Mutating a minibinder against a DUF1573 domain-containing protein

The target was a DUF1573 domain-containing protein from Chitinophagaceae.

Target sequence: MKKLILSLSMLLGALLPAMAQTASSAQSSDPFAGKVKFNQETIDFGTTKLNHPVSVTFVFKNVGNTPLIIENVRPSCGCTTPSYTQEPVLPGKEGKIVATYNAAVLGEASKTVSVKFKGIDQELDLHFTGKVVQ

Starting binder sequence: PSLAERTLIYATYIIYIMIEMEELEELMRRNRHDGRRYRRYRRRMMELIELLEEAQRKFRALVAALAAAA

Predicted complex (target, then binder):
Amino acid sequence: MKKLILSLSMLLGALLPAMAQTASSAQSSDPFAGKVKFNQETIDFGTTKLNHPVSVTFVFKNVGNTPLIIENVRPSCGCTTPSYTQEPVLPGKEGKIVATYNAAVLGEASKTVSVKFKGIDQELDLHFTGKVVQ
Amino acid sequence: PSLAERTLIYATYIIYIMIEMEELEELMRRNRHDGRRYRRYRRRMMELIELLEEAQRKFRALVAALAAAA
């Protein structure tokens, strides 16, 4: 019963986008439109002390009709350690990308993590900002 | 089989694929630390993803054909 209800919900999400695509072609140049939607693509972690690591979590939803697979997450510098959902993210489900920043340099921080999804040639850039103080 | 019957067959097939994918996702999550089982489930999942994409292409073509025949 619970699995059947969850499967029906996933089915509804998968079939509806497919029928919408048949009725109207998307004109968007955004290769992520209709496939992945992030809660935030830029996160301000605020303030942290020197050498006090901070973790920033980017949450996304699969809004498409096929599973999403993260192939890689590439940080802009070695100061950032990424982790991410390893399993395929099924339609209607959520996935996560966590960026752990080492905070080893004083001052303003502005960093990027680039996400590569299987089957999408472009990387999606996520950003985090903040400040490292004594 | 008629155009409408083929469309329904593919819709039903897509439902079956998605049910199995849900079960496999749960099995993969439970077995993250059992490398042999995890890899087996992941291989089947990748097969199902390919089957789903093909089935969705055929379903979309059939729906378009039905709309054109109306």

All structures and changes in binding described here were computed, and none was measured.

The first candidate carried Ile15Ser, in the binder's first helix, where isoleucine had rested against target Leu11. Computed binding went up, and this became the parent sequence. Serine still touched Leu11, while binder Arg42 gained a hydrogen bond to the target's Gln86 backbone and binder Val63 reached target Met19. Binder Met18 left target Met10 and Ala14, so the benefit may have come from a wider rearrangement.

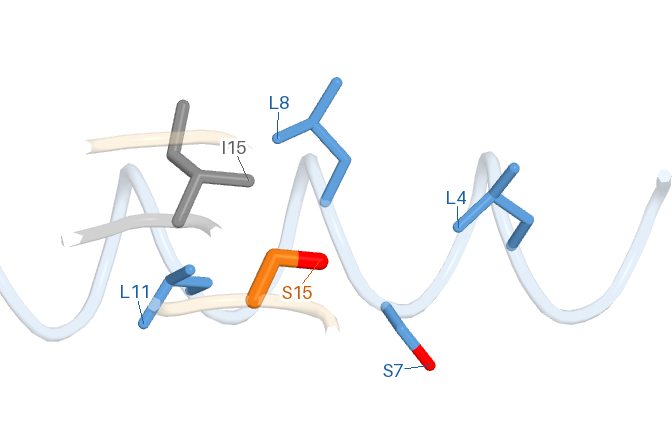
Ile15Ser beside target Leu4, Ser7, Leu8 and Leu11, with the old side chain gray, the new one orange and target residues blue. Each close-up shows one of several predicted models, with close polar atoms joined by dashes; a bond that most other predictions lack is treated as absent in the text.

Met18Tyr replaced a first-helix methionine that now lay against target Leu11. Predicted binding went down. The tyrosine hydrogen-bonded to the backbone of target Asn65, but the binder lost contacts with target Glu87, Pro88 and Lys118, which probably outweighed the new bond.

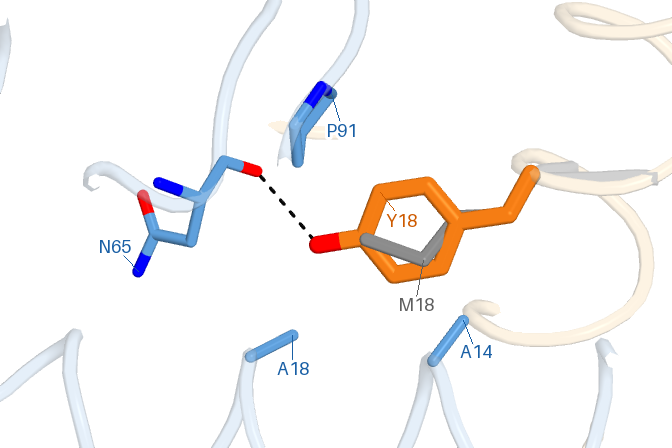
Met18Tyr near target Asn65 and Pro91, with the old binder laid onto the new pose.

Ala11Leu enlarged a first-helix residue that only grazed the target's Leu11. This lowered computed binding. The larger side chain found no lasting partner, and the contacts did not otherwise explain the loss.

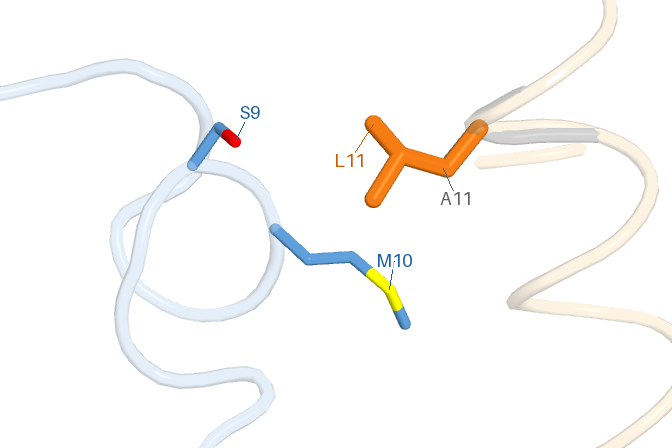
Ala11Leu near target Ser9 and Met10, with the old binder superposed on the new pose.

In the second helix, Val63Tyr changed the residue touching target Met19. Computed binding held level, and the parent sequence stayed. Tyrosine lay against target Leu16 instead, apparently an even exchange of hydrophobic contacts.

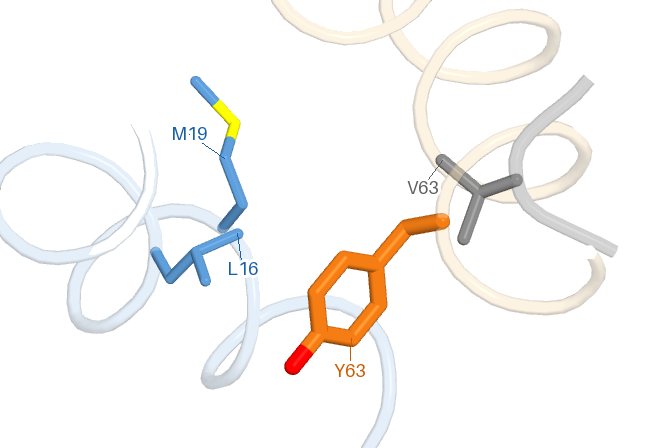
Val63Tyr with target Leu16 and Met19.

Met18Trp/Arg42Ile altered both helices, replacing the methionine on target Leu11 and the arginine bonded to the target's Gln86 backbone. Predicted binding fell steeply, and the binder could no longer be placed reliably. Tryptophan's bulk or isoleucine's inability to form that hydrogen bond could have contributed, but neither mutation was tried alone.

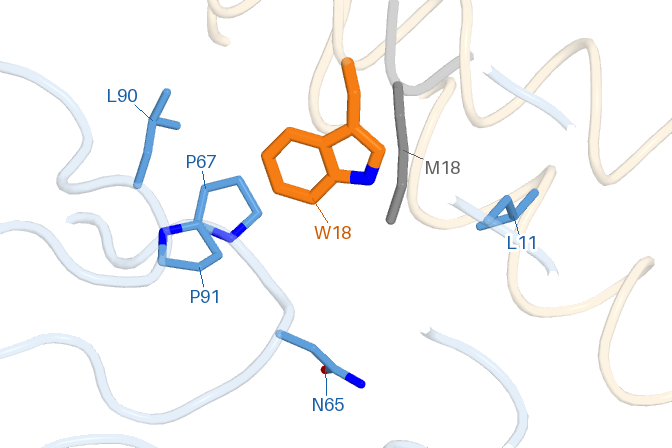
Met18Trp with target Leu11, Asn65, Pro67, Leu90 and Pro91.

Ser15Thr added a methyl group to the serine beside target Leu11. Computed binding dropped. Threonine and binder Ile19 both met target Leu8, while binder Val63 lost target Met19. Threonine and isoleucine both branch at the beta carbon, and both fared worse than serine, suggesting that this shape suited the position poorly.

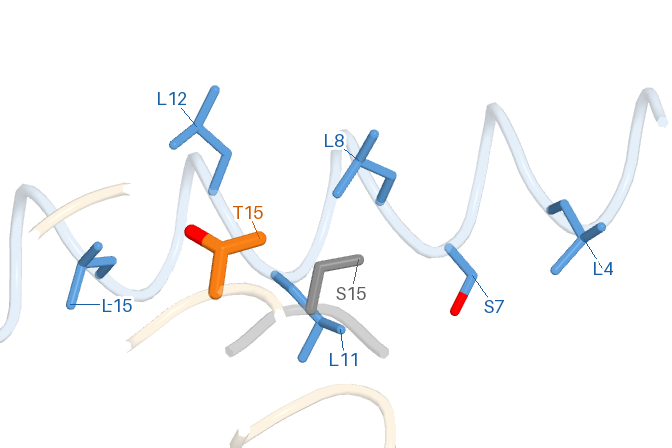
Ser15Thr among target Leu4, Ser7, Leu8 and Leu11.

Phe59Leu removed a second-helix ring that leaned on target Met19. Predicted binding was essentially unchanged, and the mutation was not kept. Leucine made no persistent contact and binder Val63 also let go of Met19, so that patch probably contributed little.

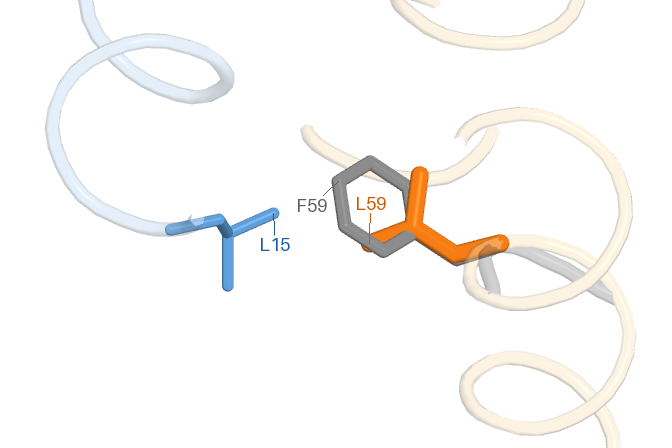
Phe59Leu near target Leu15, with the old binder overlaid on the new pose.

Val63Met put a longer, flexible side chain in place of the valine on target Met19. It made no real difference to computed binding, and valine stayed. The methionine had no stable partner, another sign that this contact was dispensable.

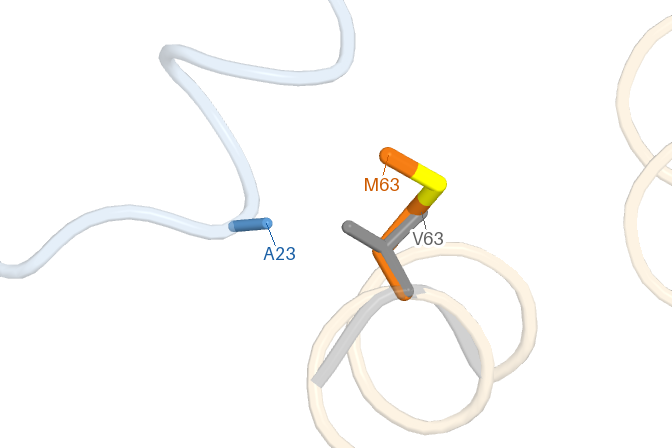
Val63Met near target Ala23, with the old binder laid onto the new pose.

Leu52Phe/Phe59His changed two second-helix residues, a leucine that skimmed target Asn65, Thr66 and Pro67, and the phenylalanine on target Met19. Computed binding rose, and both mutations joined Ile15Ser in the parent sequence. Binder Phe52 settled on target Pro67 and binder Met18 reached target Pro91, while binder His59 had no regular partner and the Met19 contacts disappeared. Aromatic rings pack well against proline, which offers a plausible reason, although this candidate could not separate the two mutations.

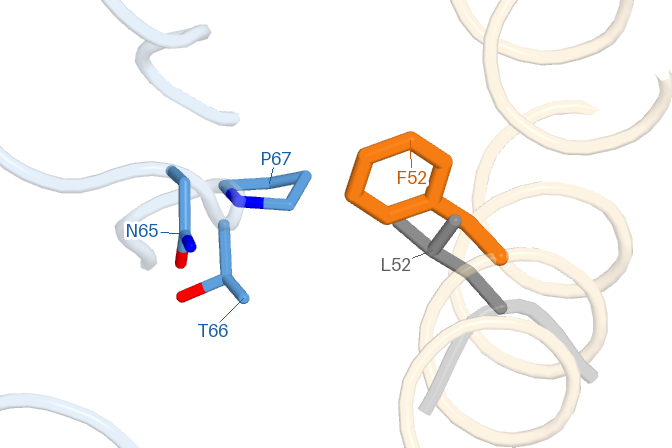
Leu52Phe with target Asn65, Thr66 and Pro67.

Ala11Ser added a hydroxyl at a binder position that by now had no consistent contact with the target. Predicted binding stayed about where it was, and alanine was retained. Serine was equally unengaged, as would be expected outside the interface.

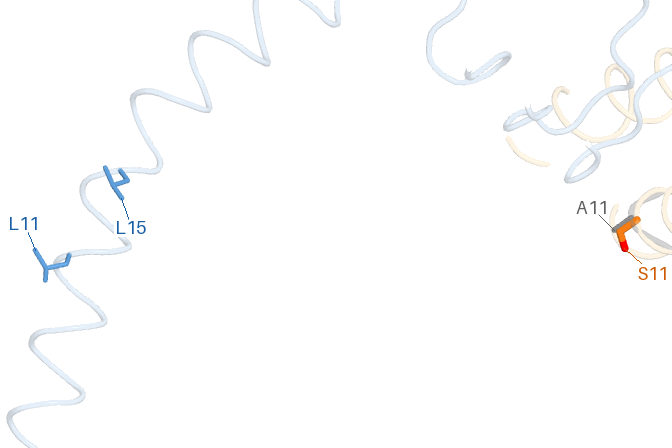
Ala11Ser with target Leu11 and Leu15.

Ser15Thr/Met46Phe replaced the serine, now without a firm target contact, and a second-helix methionine resting on target Ile69. Computed binding went down sharply. Threonine found no partner, phenylalanine touched target Ile69 and Pro88, and the binder shifted, losing the bond from its Arg42 to target Gln86. Threonine had been unfavorable in an earlier parent sequence, so the ring could not be assigned the whole loss.

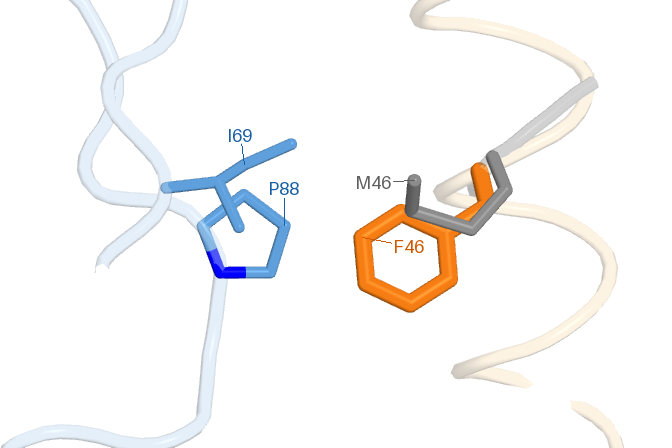
Met46Phe with target Ile69 and Pro88.

Glu22Asn shortened and neutralized a first-helix side chain lying against target Leu90. Computed binding scarcely moved, and glutamate was kept. Asparagine preserved the Leu90 contact, suggesting that the charge mattered little in this pose.

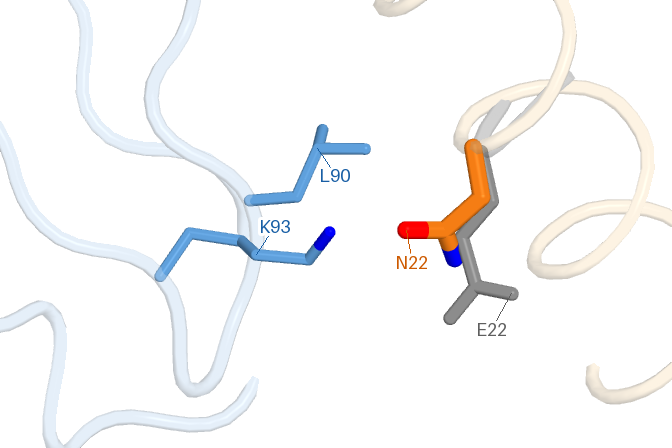
Glu22Asn with target Leu90 and Lys93.

Ser15Thr/Ile49Val changed the unengaged serine together with a second-helix isoleucine that spanned target Pro67 and Pro88. A large fall in predicted binding followed. Valine still touched both prolines and threonine remained free, but the binder moved, forming salt bridges from its Glu25 and Glu50 to target Lys93 and Lys118, respectively. These evidently did not compensate. Valine may have filled the space between the prolines less well, though its effect was not isolated.

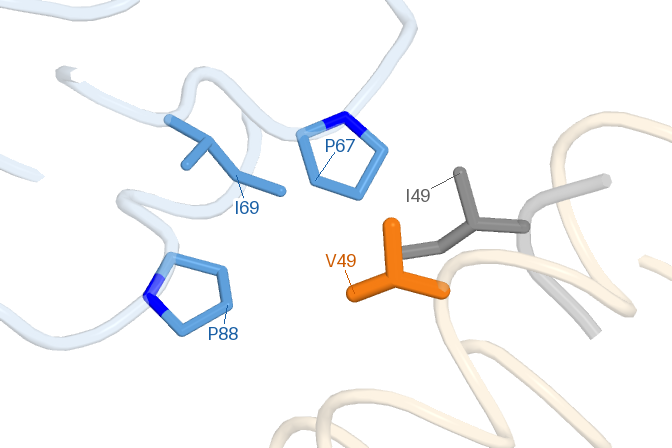
Ile49Val with target Pro67, Ile69 and Pro88.

Met46Tyr exchanged the methionine on target Ile69 for an aromatic residue. Computed binding was about the same, leaving the parent sequence in place. Tyrosine touched target Ile69 and Pro88, perhaps offsetting the loss of the hydrogen bond between binder Arg42 and target Gln86. A ring as such was therefore tolerated here.

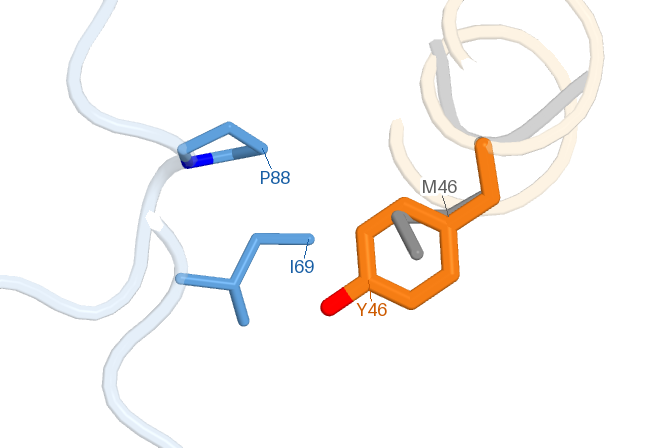
Met46Tyr with target Ile69 and Pro88.

Met46Phe/Phe52Leu replaced the methionine on target Ile69 and the phenylalanine on target Pro67. Together they drove predicted binding far down. Binder Phe46 contacted target Ile69 and Pro88, and binder Leu52 still reached Pro67, but the pose changed. Losing the ring on proline was a plausible cost, although both candidates containing Met46Phe fared badly and it may have shared the blame.

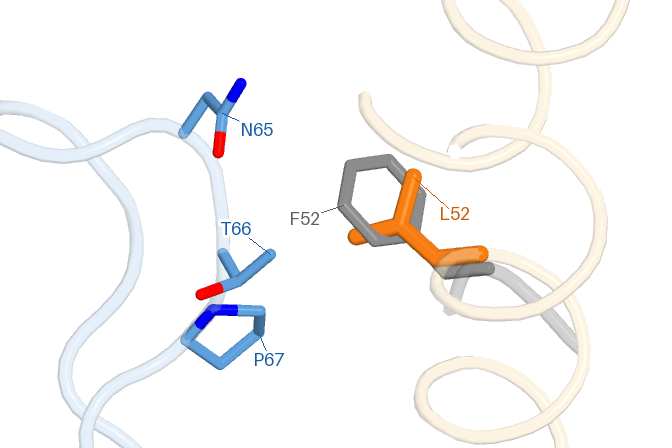
Phe52Leu with target Asn65, Thr66 and Pro67.

Glu25Asp/Arg29His shortened two residues late in the first helix, a glutamate against target Leu90 and an arginine that brushed target Glu87. Computed binding dropped heavily. Aspartate kept the Leu90 contact, histidine made none that lasted, and the binder shifted. The salt bridge from binder loop residue Arg32 to Glu87 broke, which may have cost more than new contacts with target Leu90 and Lys118 returned.

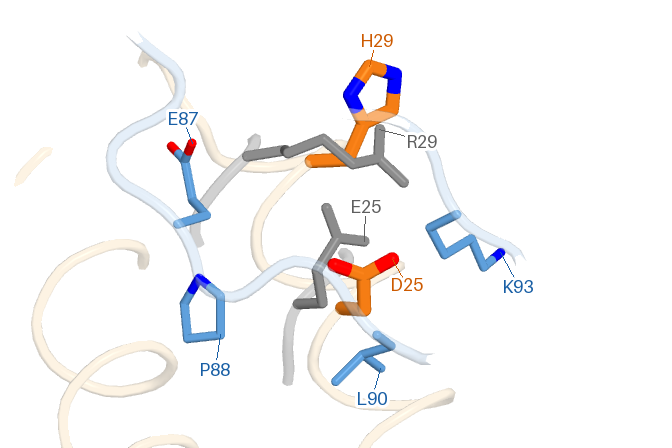
Glu25Asp/Arg29His with target Glu87, Pro88, Leu90 and Lys93.

Met18Tyr was tried in the current parent sequence, where the methionine sat on target Pro91. Computed binding went up, and the mutation was carried forward. In an adjusted pose, tyrosine lay against target Leu90 and Pro91 and hydrogen-bonded to the Pro91 backbone, while binder Glu22 formed a salt bridge with target Lys93. The same mutation had lowered predicted binding before Leu52Phe/Phe59His. That pair had probably brought position 18 to a loop where both the ring and its hydroxyl were useful.

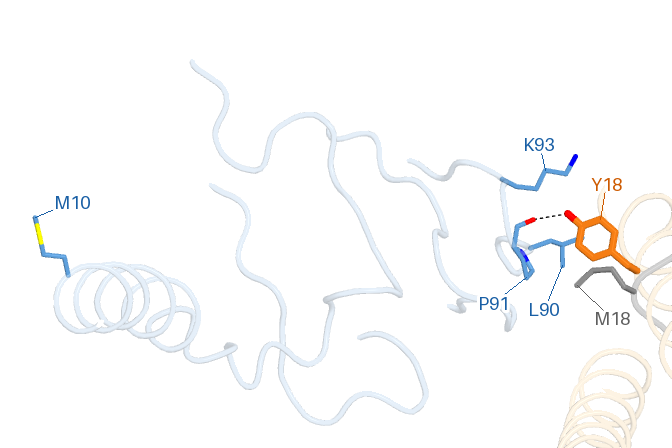
Met18Tyr with target Met10, Leu90, Pro91 and Lys93.

Gln56Thr replaced a second-helix glutamine that hydrogen-bonded to the backbone of target Asn65. Predicted binding declined. Threonine touched Asn65 without making the bond, presumably because it was too short. The binder also moved, picking up target Leu4, Ser7 and Pro91 while its Tyr38 lost its packing against target Glu87.

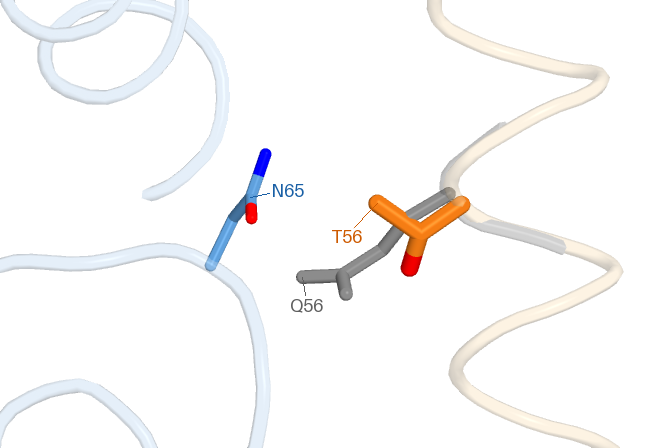
Gln56Thr beside target Asn65, with the old binder superposed on the new pose.

Glu22Phe put a hydrophobic ring in place of the glutamate paired with target Lys93. The result was lower computed binding. Phenylalanine only grazed target Leu90 and Lys93, and in the altered pose binder Tyr18 lost Leu90. Binder Glu25 took over the salt bridge, but binder Arg29 came close to the same positively charged lysine. Poorer packing and charge repulsion probably both contributed.

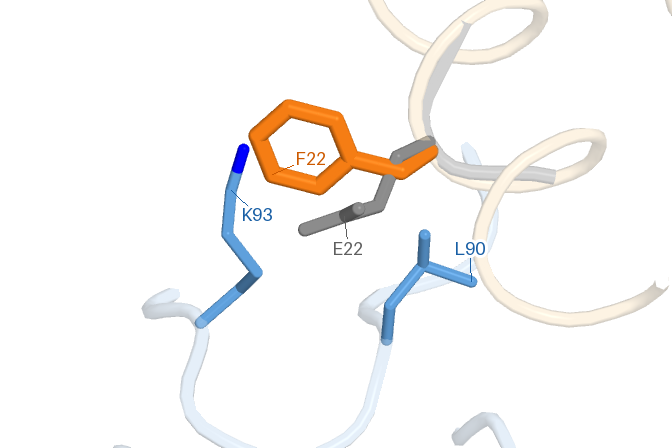
Glu22Phe near target Leu90 and Lys93, with the old binder overlaid on the new pose.

The best design overall was Ile15Ser/Met18Tyr/Leu52Phe/Phe59His. Its computed binding was far above that of the starting binder, and its interface was predicted with confidence.

Final binder sequence: PSLAERTLIYATYISYIYIEMEELEELMRRNRHDGRRYRRYRRRMMELIELFEEAQRKHRALVAALAAAA

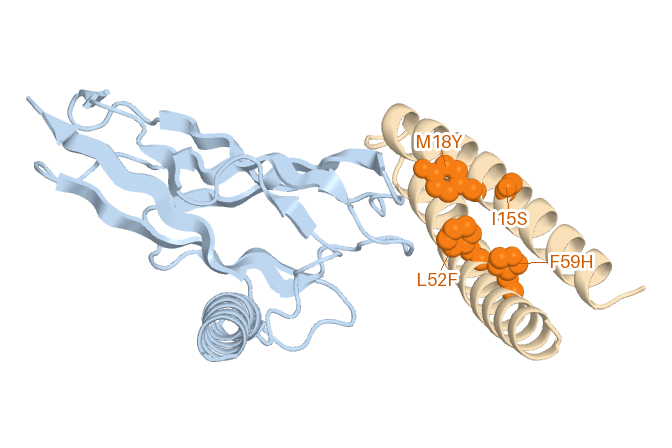
The final complex, with the target pale blue, the binder pale orange and the side chains of Ile15Ser/Met18Tyr/Leu52Phe/Phe59His as orange spheres.

The predictions favored a binder that covered the target's loops at Asn65 to Ile69 and Glu87 to Pro91 with aromatic and aliphatic side chains. Binder Phe52 lay on target Pro67, binder Ile49 spanned target Pro67 and Pro88, and binder Tyr18 covered target Leu90 and Pro91, though tyrosine helped only once Leu52Phe/Phe59His was present. Binder methionines 21, 28, 45 and 46 supplied the surrounding packing. Polar groups with enough reach completed the interface: binder Tyr18 and Gln56 bonded to the target backbone at Pro91 and Asn65, binder Arg32 and Tyr38 engaged target Glu87, and binder Glu22 paired with target Lys93.

On the binder, the predictions disfavored beta-branched residues in place of Ser15, leucine at 11, threonine at 56 and phenylalanine at 22. Shortening the side chains at 25 and 29, 49 or 52 also looked risky, as did Met46Phe and Met18Trp/Arg42Ile, but that evidence came only from paired mutations. Contacts from binder positions 59 and 63 to the target's hydrophobic N-terminal stretch could be exchanged or lost with little effect on computed binding.